# Substitutions in a minibinder against a Bifidobacteriaceae phosphate transport regulator

The target is a phosphate transport regulator from Bifidobacteriaceae.

Target sequence: MARQKDTFYFEGFRRSADYACQAAKLLSEVMHDFNPGQLRERMDSMHAIEKSADEVRHDMMDELVTAFITPFDREDIDELGHVLDDVTDSIEGVLNRMYYDNVTDMRDDAVQMSDMVVRATESICELVNELPRFRHSKTLRELVFAINTIETDADHLFIESMRTLHTTCTDPLQVFAWHDVYRHLEQCSDDCERVANTIDSIVMKNS

Starting minibinder sequence: DLEELKEELIEVVAELIELVDDEEARYFIIIVAIVIQLIEDDDDDDDEDKKASLIEKFIRIFKIRIKFERERRRRRRRR

In silico complex, binder last:
Amino acid sequence: MARQKDTFYFEGFRRSADYACQAAKLLSEVMHDFNPGQLRERMDSMHAIEKSADEVRHDMMDELVTAFITPFDREDIDELGHVLDDVTDSIEGVLNRMYYDNVTDMRDDAVQMSDMVVRATESICELVNELPRFRHSKTLRELVFAINTIETDADHLFIESMRTLHTTCTDPLQVFAWHDVYRHLEQCSDDCERVANTIDSIVMKNS
Amino acid sequence: DLEELKEELIEVVAELIELVDDEEARYFIIIVAIVIQLIEDDDDDDDEDKKASLIEKFIRIFKIRIKFERERRRRRRRR
């Protein structure tokens, strides 16, 4: 049975994962119905999500400083909180880059990459929901594998999108802008994989 | 003046690379080097206005990025 203090950390991770998923869904929404005139307003909404996620992590770290007993190593709690926060931060980073690189038209492969980030973050939410039961869960490793598979598929799309960009676009400003956005979309899927691998490591250490 | 714009671009990138991680810093250095080389290799003087416009747009984009990175660092210090 999880202790009451253990529930605090698992709930913190669950909330952090949920904010990452909210950020991913907002980014996907922006890309599916792209309007550069609305980017500033959308960035404000995204920043509010990131701020809420940061507060969750801050509260967990404050409790961790004085905790005598934790559900698993303090270093792993700190790392998992950090990599979960990186997902939300990187997703915000994509939207910010669309603004300051002056993206005015949307590319279909970027929309697809953003949808893969949504699927990865939804799988992270499921994985984090299984985490309190990690000693007995039969599905946790399947969820890790699913996230890693999404990352692999996203990396393949990223490579093809990058090649298409550099072989068909002749405007250096557009090549720069989309290179920057694509690379940061790929960073988002890498961050999701880091979450999955961090959880996989925690499970292996405590099994 | 194209030479003045090239100098401003280099100065703006020098400021920007102090605010980003090493990987992004290398990328910005490479992009500026390529843009300057492309402009210098093009001997068509009739395109000077297009060259200046391109540099001005990169300068504008990088200055906006610097503003965002400084705001982000300011918020982190207050935590």

All structures and binding outcomes described here are predictions from modeled complexes, not measurements.

## 1. R65G

The model suggests that R65G leaves affinity lower than in the parent sequence, the leading design at each stage. R65, in the binder's third helix, lies against target Y100 and hydrogen bonds to it, despite the nearby positive charge of target R97. The glycine mutant cannot be placed reliably on the target. Both the lost side chain and glycine's poor helix propensity may contribute.

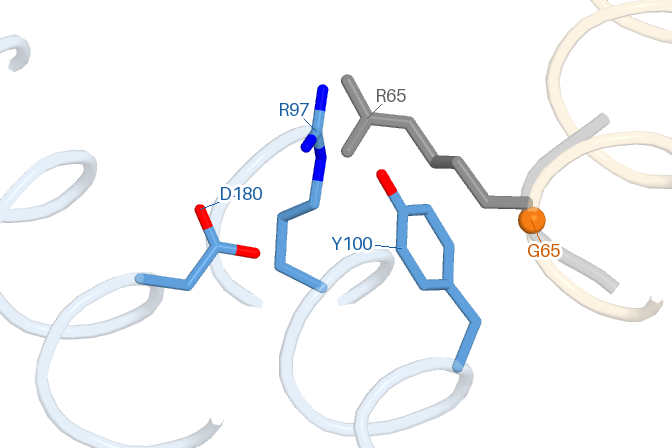
R65G near target R97, Y100 and D180, with the old side chain in gray, the new in orange and target residues in blue. Dashes in these pictures mark polar contacts in a single prediction; the description keeps to bonds found in a majority of the models.

## 2. E23M, F62M and R76H

With E23M, F62M and R76H, predicted association with the target deteriorates. In the binder's second helix, E23 forms a salt bridge with target R183; in the third, F62 rests on target F176 and R76 grazes target D89. None of the replacements keeps a stable contact. Losing the ion pair or the aromatic packing could be responsible, but the effects cannot be separated.

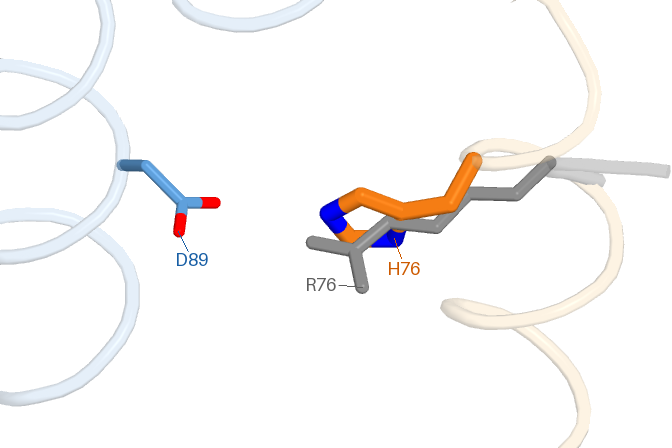
R76H beside target D89.

## 3. R26A

Per the model, R26A probably leaves recognition of the target intact. Neither side chain at this second-helix position engages the target consistently, so little is at stake. The parent sequence stands.

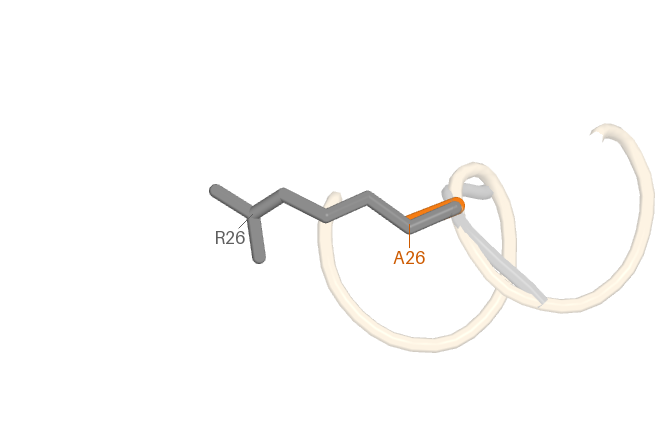
R26A, with no target residue close enough to draw.

## 4. R76K

For R76K, the predicted effect on binding is null, and the substitution is not retained. Lysine preserves the charge but loses arginine's glancing contact with target D89, which therefore seems dispensable.

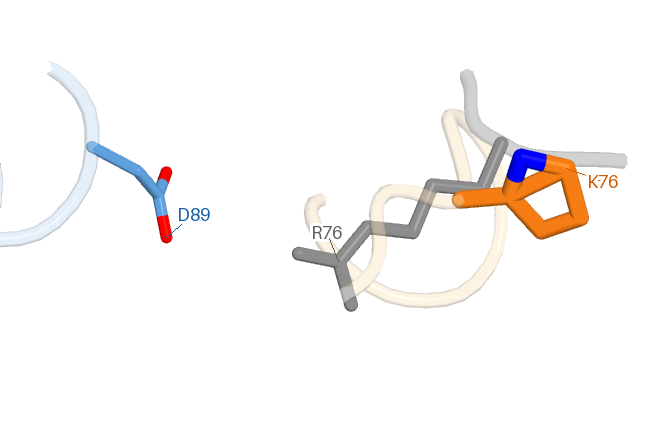
R76K beside target D89.

## 5. E24D, Y27F and K57Q

For E24D, Y27F and K57Q together, the computed verdict is better binding, and this mutant becomes the parent sequence. Binder E24 pairs with target R97; the shorter aspartate bridges both R97 and R183, although it remains near the negatively charged target D180. F27 keeps the tyrosine's contacts with target F176 and H179, and Q57, in the third helix, stays against target L173.

Elsewhere, binder E23 gains packing with target R183, binder F58 with target P172, and binder R79 an ion pair with target D85, while binder I61 leaves target D101. The added bridge at position 24 is a plausible benefit, but no substitution is isolated.

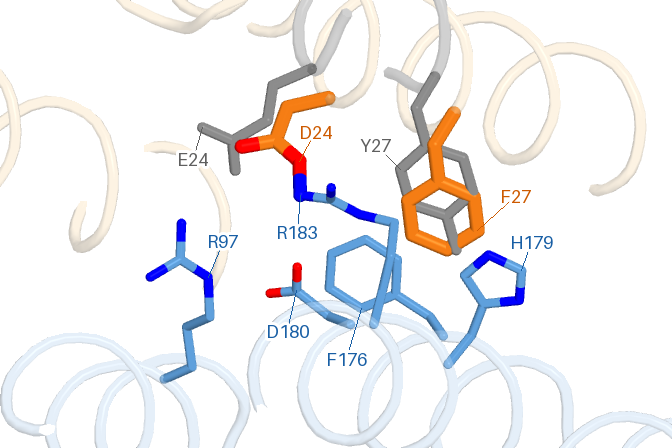
Y27F and E24D among target R97, F176, H179, D180 and R183.

## 6. E69A

When E69A is evaluated against the target, the prediction is unfavorable. This third-helix glutamate only brushes target Y100, and alanine makes no lasting contact. However, binder R65 trades its hydrogen bond to target Y100 for a salt bridge with target D101, and binder F68 and R75 lose packing with target M43 and H47, respectively. E69 may help position its neighbors.

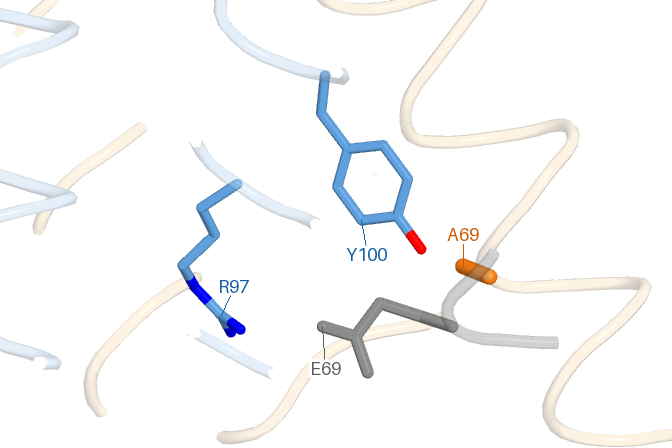
E69A near target R97 and Y100.

## 7. R79Q

The model suggests that R79Q leaves affinity about where it was. The binder's terminal arginine, beyond the third helix, forms salt bridges with target E50, D54 and D85, whereas glutamine merely skims D54. Ion pairs at a presumably mobile, solvated chain end may be worth little. The parent sequence is unchanged.

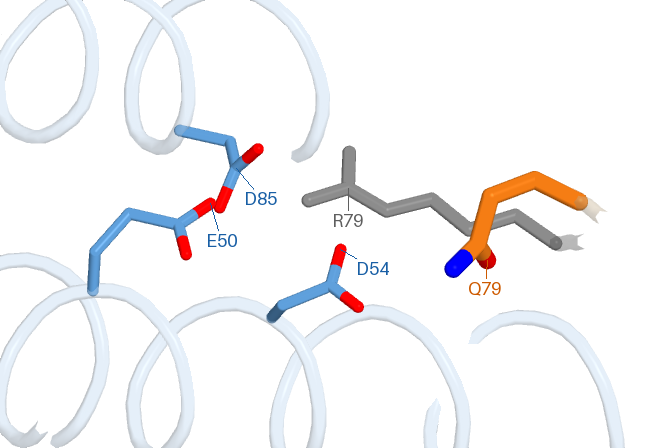
R79Q near target E50, D54 and D85.

## 8. I31S

With I31S, modeled association with the target improves, and the substitution is carried forward. Both side chains at this second-helix position touch target F176. Binder I61 regains target D101, while binder I64 loses target Y100, binder R65 its hydrogen bond to that tyrosine, and binder R79 its bridge to target D85. These contacts do not explain the gain, though a smaller residue might ease crowding around F176.

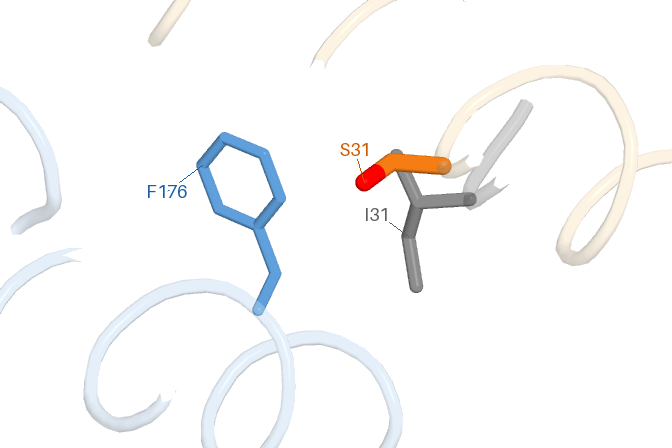
I31S against target F176.

## 9. E23P, R65I and F68Y

Per the model, E23P, R65I and F68Y together probably impair recognition severely. P23 loses the salt bridge to target R183. I65 meets target F176, giving up the arginine's packing with target Y100 and its current ion pair with target D180. Y68, in the third helix, keeps target Y100 but exchanges target R40 and Y99 for packing and a hydrogen bond with target N96. Binder I64 returns to target Y100. Another loss of R65 is suggestive, but proline may also disturb the second helix.

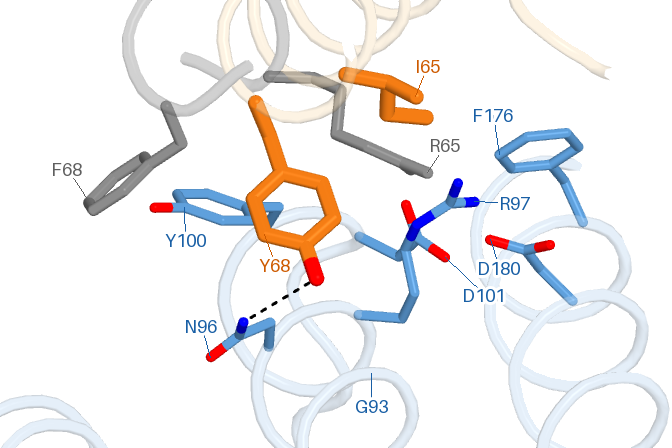
F68Y and R65I near target N96, R97, Y100, F176 and D180.

## 10. F27I

The predicted effect of F27I on binding is unfavorable. Isoleucine touches the same target residues as phenylalanine: F176, H179, D180 and R183. Yet binder D24 loses its bridge to target R183, and binder I61 leaves target D101. A flat ring probably fits this surface better than a short branched chain and may support the adjacent ion pair.

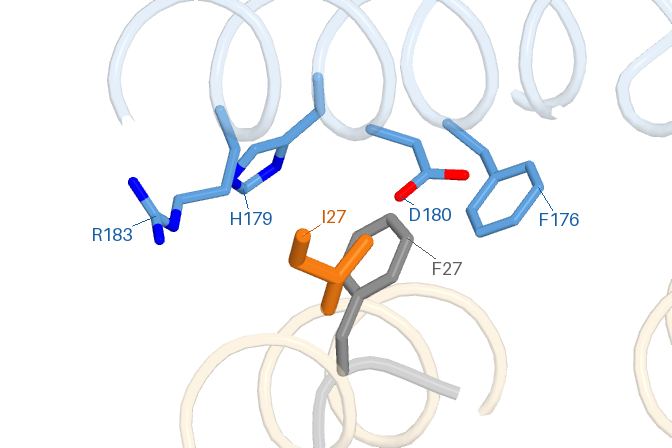
F27I against target F176, H179, D180 and R183.

## 11. F58A

For F58A, the computed verdict is much weaker binding. F58 projects from the binder's third helix onto target P172, L173 and F176, whereas alanine scarcely reaches L173. Binder S31 also loses target F176, and binder F27 loses target D180. Contacts gained by binder I64 with target Y100 and binder R79 with target D85 do not compensate. The ring appears to anchor the interface by covering this hydrophobic patch.

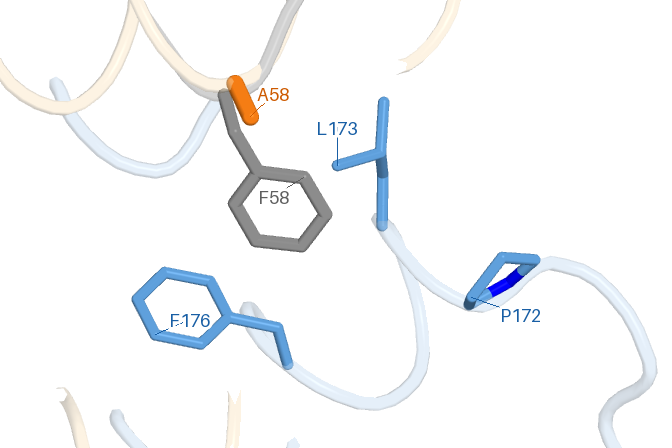
F58A opposite target P172, L173 and F176.

## 12. R79N

When R79N is evaluated, the prediction is neutral, and the parent sequence stays. The arginine's salt bridge with target D54 becomes a marginal contact. As with glutamine, the terminal charge seems unnecessary.

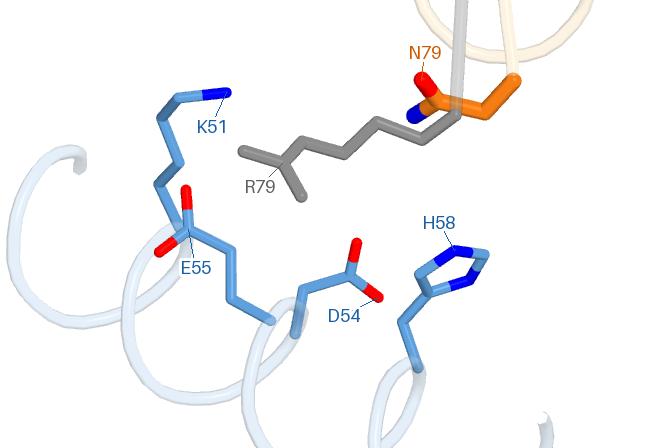
R79N near target K51, D54, E55 and H58.

## 13. R79F

The model suggests that R79F leaves affinity essentially unchanged, and it is not adopted. Phenylalanine gives up the bridge to target D54 and settles against target H58. Charged, polar and aromatic residues thus all appear acceptable at the binder's terminus.

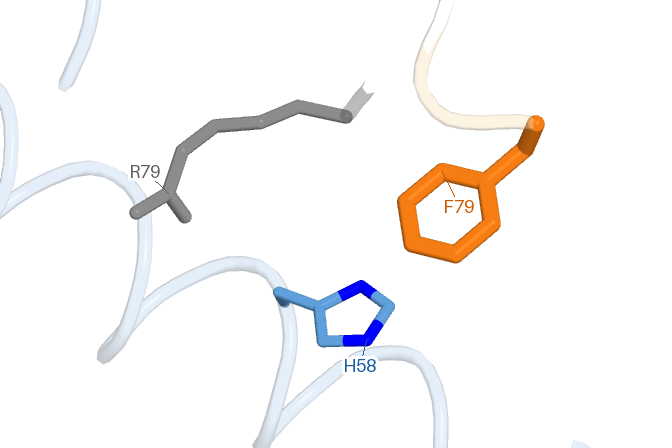
R79F beside target H58, with the old binder superimposed on the new pose.

## 14. I61K

With I61K, predicted association with the target weakens. In the binder's third helix, I61 rests against target D101. Lysine hydrogen bonds to that residue's backbone and reaches target F176, but forms no salt bridge. The cost of desolvating a charge beside a hydrophobic patch may outweigh these contacts.

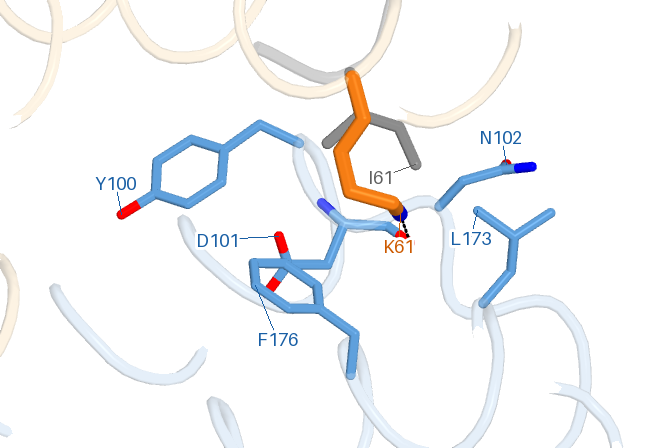
I61K among target Y100, D101, N102, L173 and F176.

## 15. F28L

Per the model, F28L probably enhances recognition, and this mutant becomes the parent sequence. Leucine preserves the second-helix contact with target F176. Binder I61 now meets target N102, binder I64 returns to target Y100, and binder R65 recovers its hydrogen bond to Y100, although binder F68 leaves target Y99. The smaller hydrophobic residue may let the third helix seat more favorably.

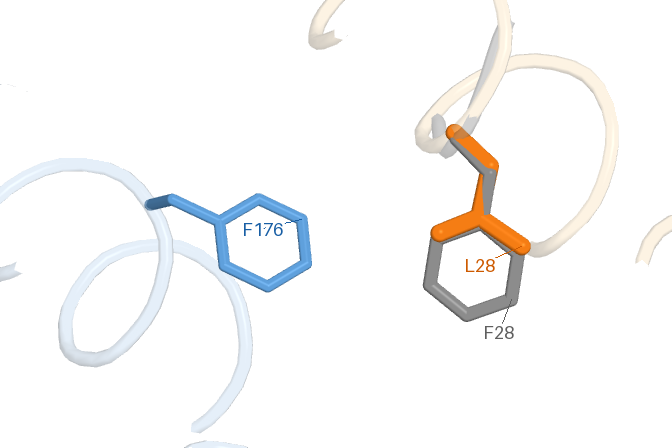
F28L against target F176.

## 16. D22E, I64T and R65G

For D22E, I64T and R65G, the predicted effect on binding is strongly unfavorable. Position 22, in the second helix, has no persistent target contact with either residue. In the third helix, T64 still meets target Y100, but G65 loses the hydrogen bond and nearly all contact with it. Binder E69 instead bonds to target Y100 and R97, and binder I61 leaves target N102. R65G, already unfavorable alone, probably contributes, though the other substitutions may add to the loss.

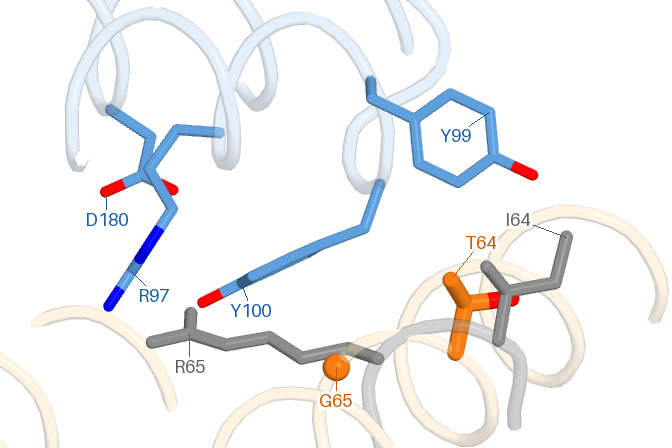
R65G and I64T near target R97, Y99, Y100 and D180.

## 17. L16Y, E56R and I64T

For L16Y, E56R and I64T, the computed verdict is far poorer binding. Y16, in the binder's first helix, grazes target R97 and Y100, where leucine has no regular contact. Third-helix position 56 stays disengaged, and T64 keeps target Y100. Binder R65 gains target D101 and F176, and binder F68 regains target Y99, but binder D24 loses its bridges to target R97 and R183. The bulky tyrosine might disturb this charged region, although I64T, shared with the previous mutant, is also suspect.

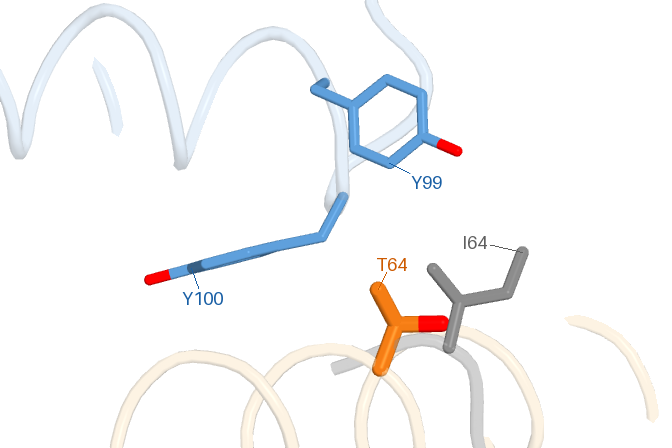
I64T beside target Y99 and Y100.

## 18. E23D

When E23D is evaluated, the prediction is neutral, and the parent sequence is kept. Either acid makes only slight contact with target R183, so chain length seems unimportant here. Binder I61 loses target N102 and binder R75 approaches the like-charged target R40, without evident net cost.

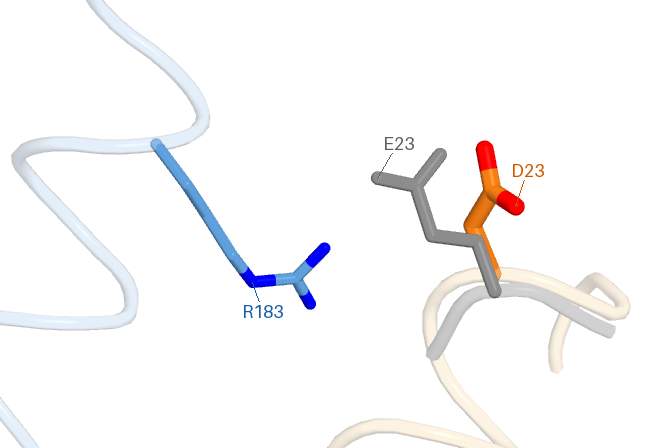
E23D near target R183.

## The final design and the preferences of the target

The best design carries E24D, Y27F, F28L, I31S and K57Q. Its interface is modeled with confidence, and it is predicted to bind far better than the starting design.

Final sequence: DLEELKEELIEVVAELIELVDDEDARFLIISVAIVIQLIEDDDDDDDEDKKASLIEQFIRIFKIRIKFERERRRRRRRR

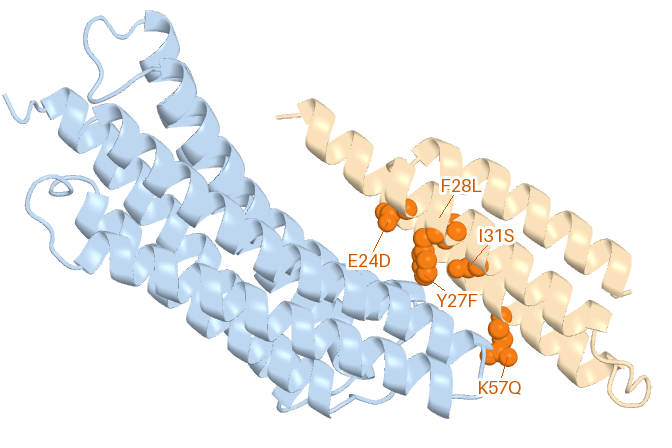
The final complex, with the target in pale blue, the binder in pale orange and side chains that differ from the start as orange spheres.

The predictions favor close coverage of the target's hydrophobic P172, L173 and F176. Binder F58 is central, accompanied by L38, L54, Q57 and F62, although these are not tested individually. Around target F176, an aromatic ring is preferred at binder position 27, but smaller residues do better at 28 and 31, namely leucine and serine. Beside this patch, aspartate at binder position 24 pairs with target R97 and R183.

A second region centers on target Y100, which is met by binder I64, R65 and F68, while binder R75 hydrogen bonds to target H47 farther along. The predictions favor keeping arginine at 65, since every mutant lacking it fares worse, along with glutamate at 69 and isoleucine at 61. They argue against removing the rings at 27 and 58, placing lysine at 61 and, less certainly, threonine at 64. Binder positions 26, 76 and 79 tolerate the single substitutions examined, so additional contacts at the chain's end are expected to offer little.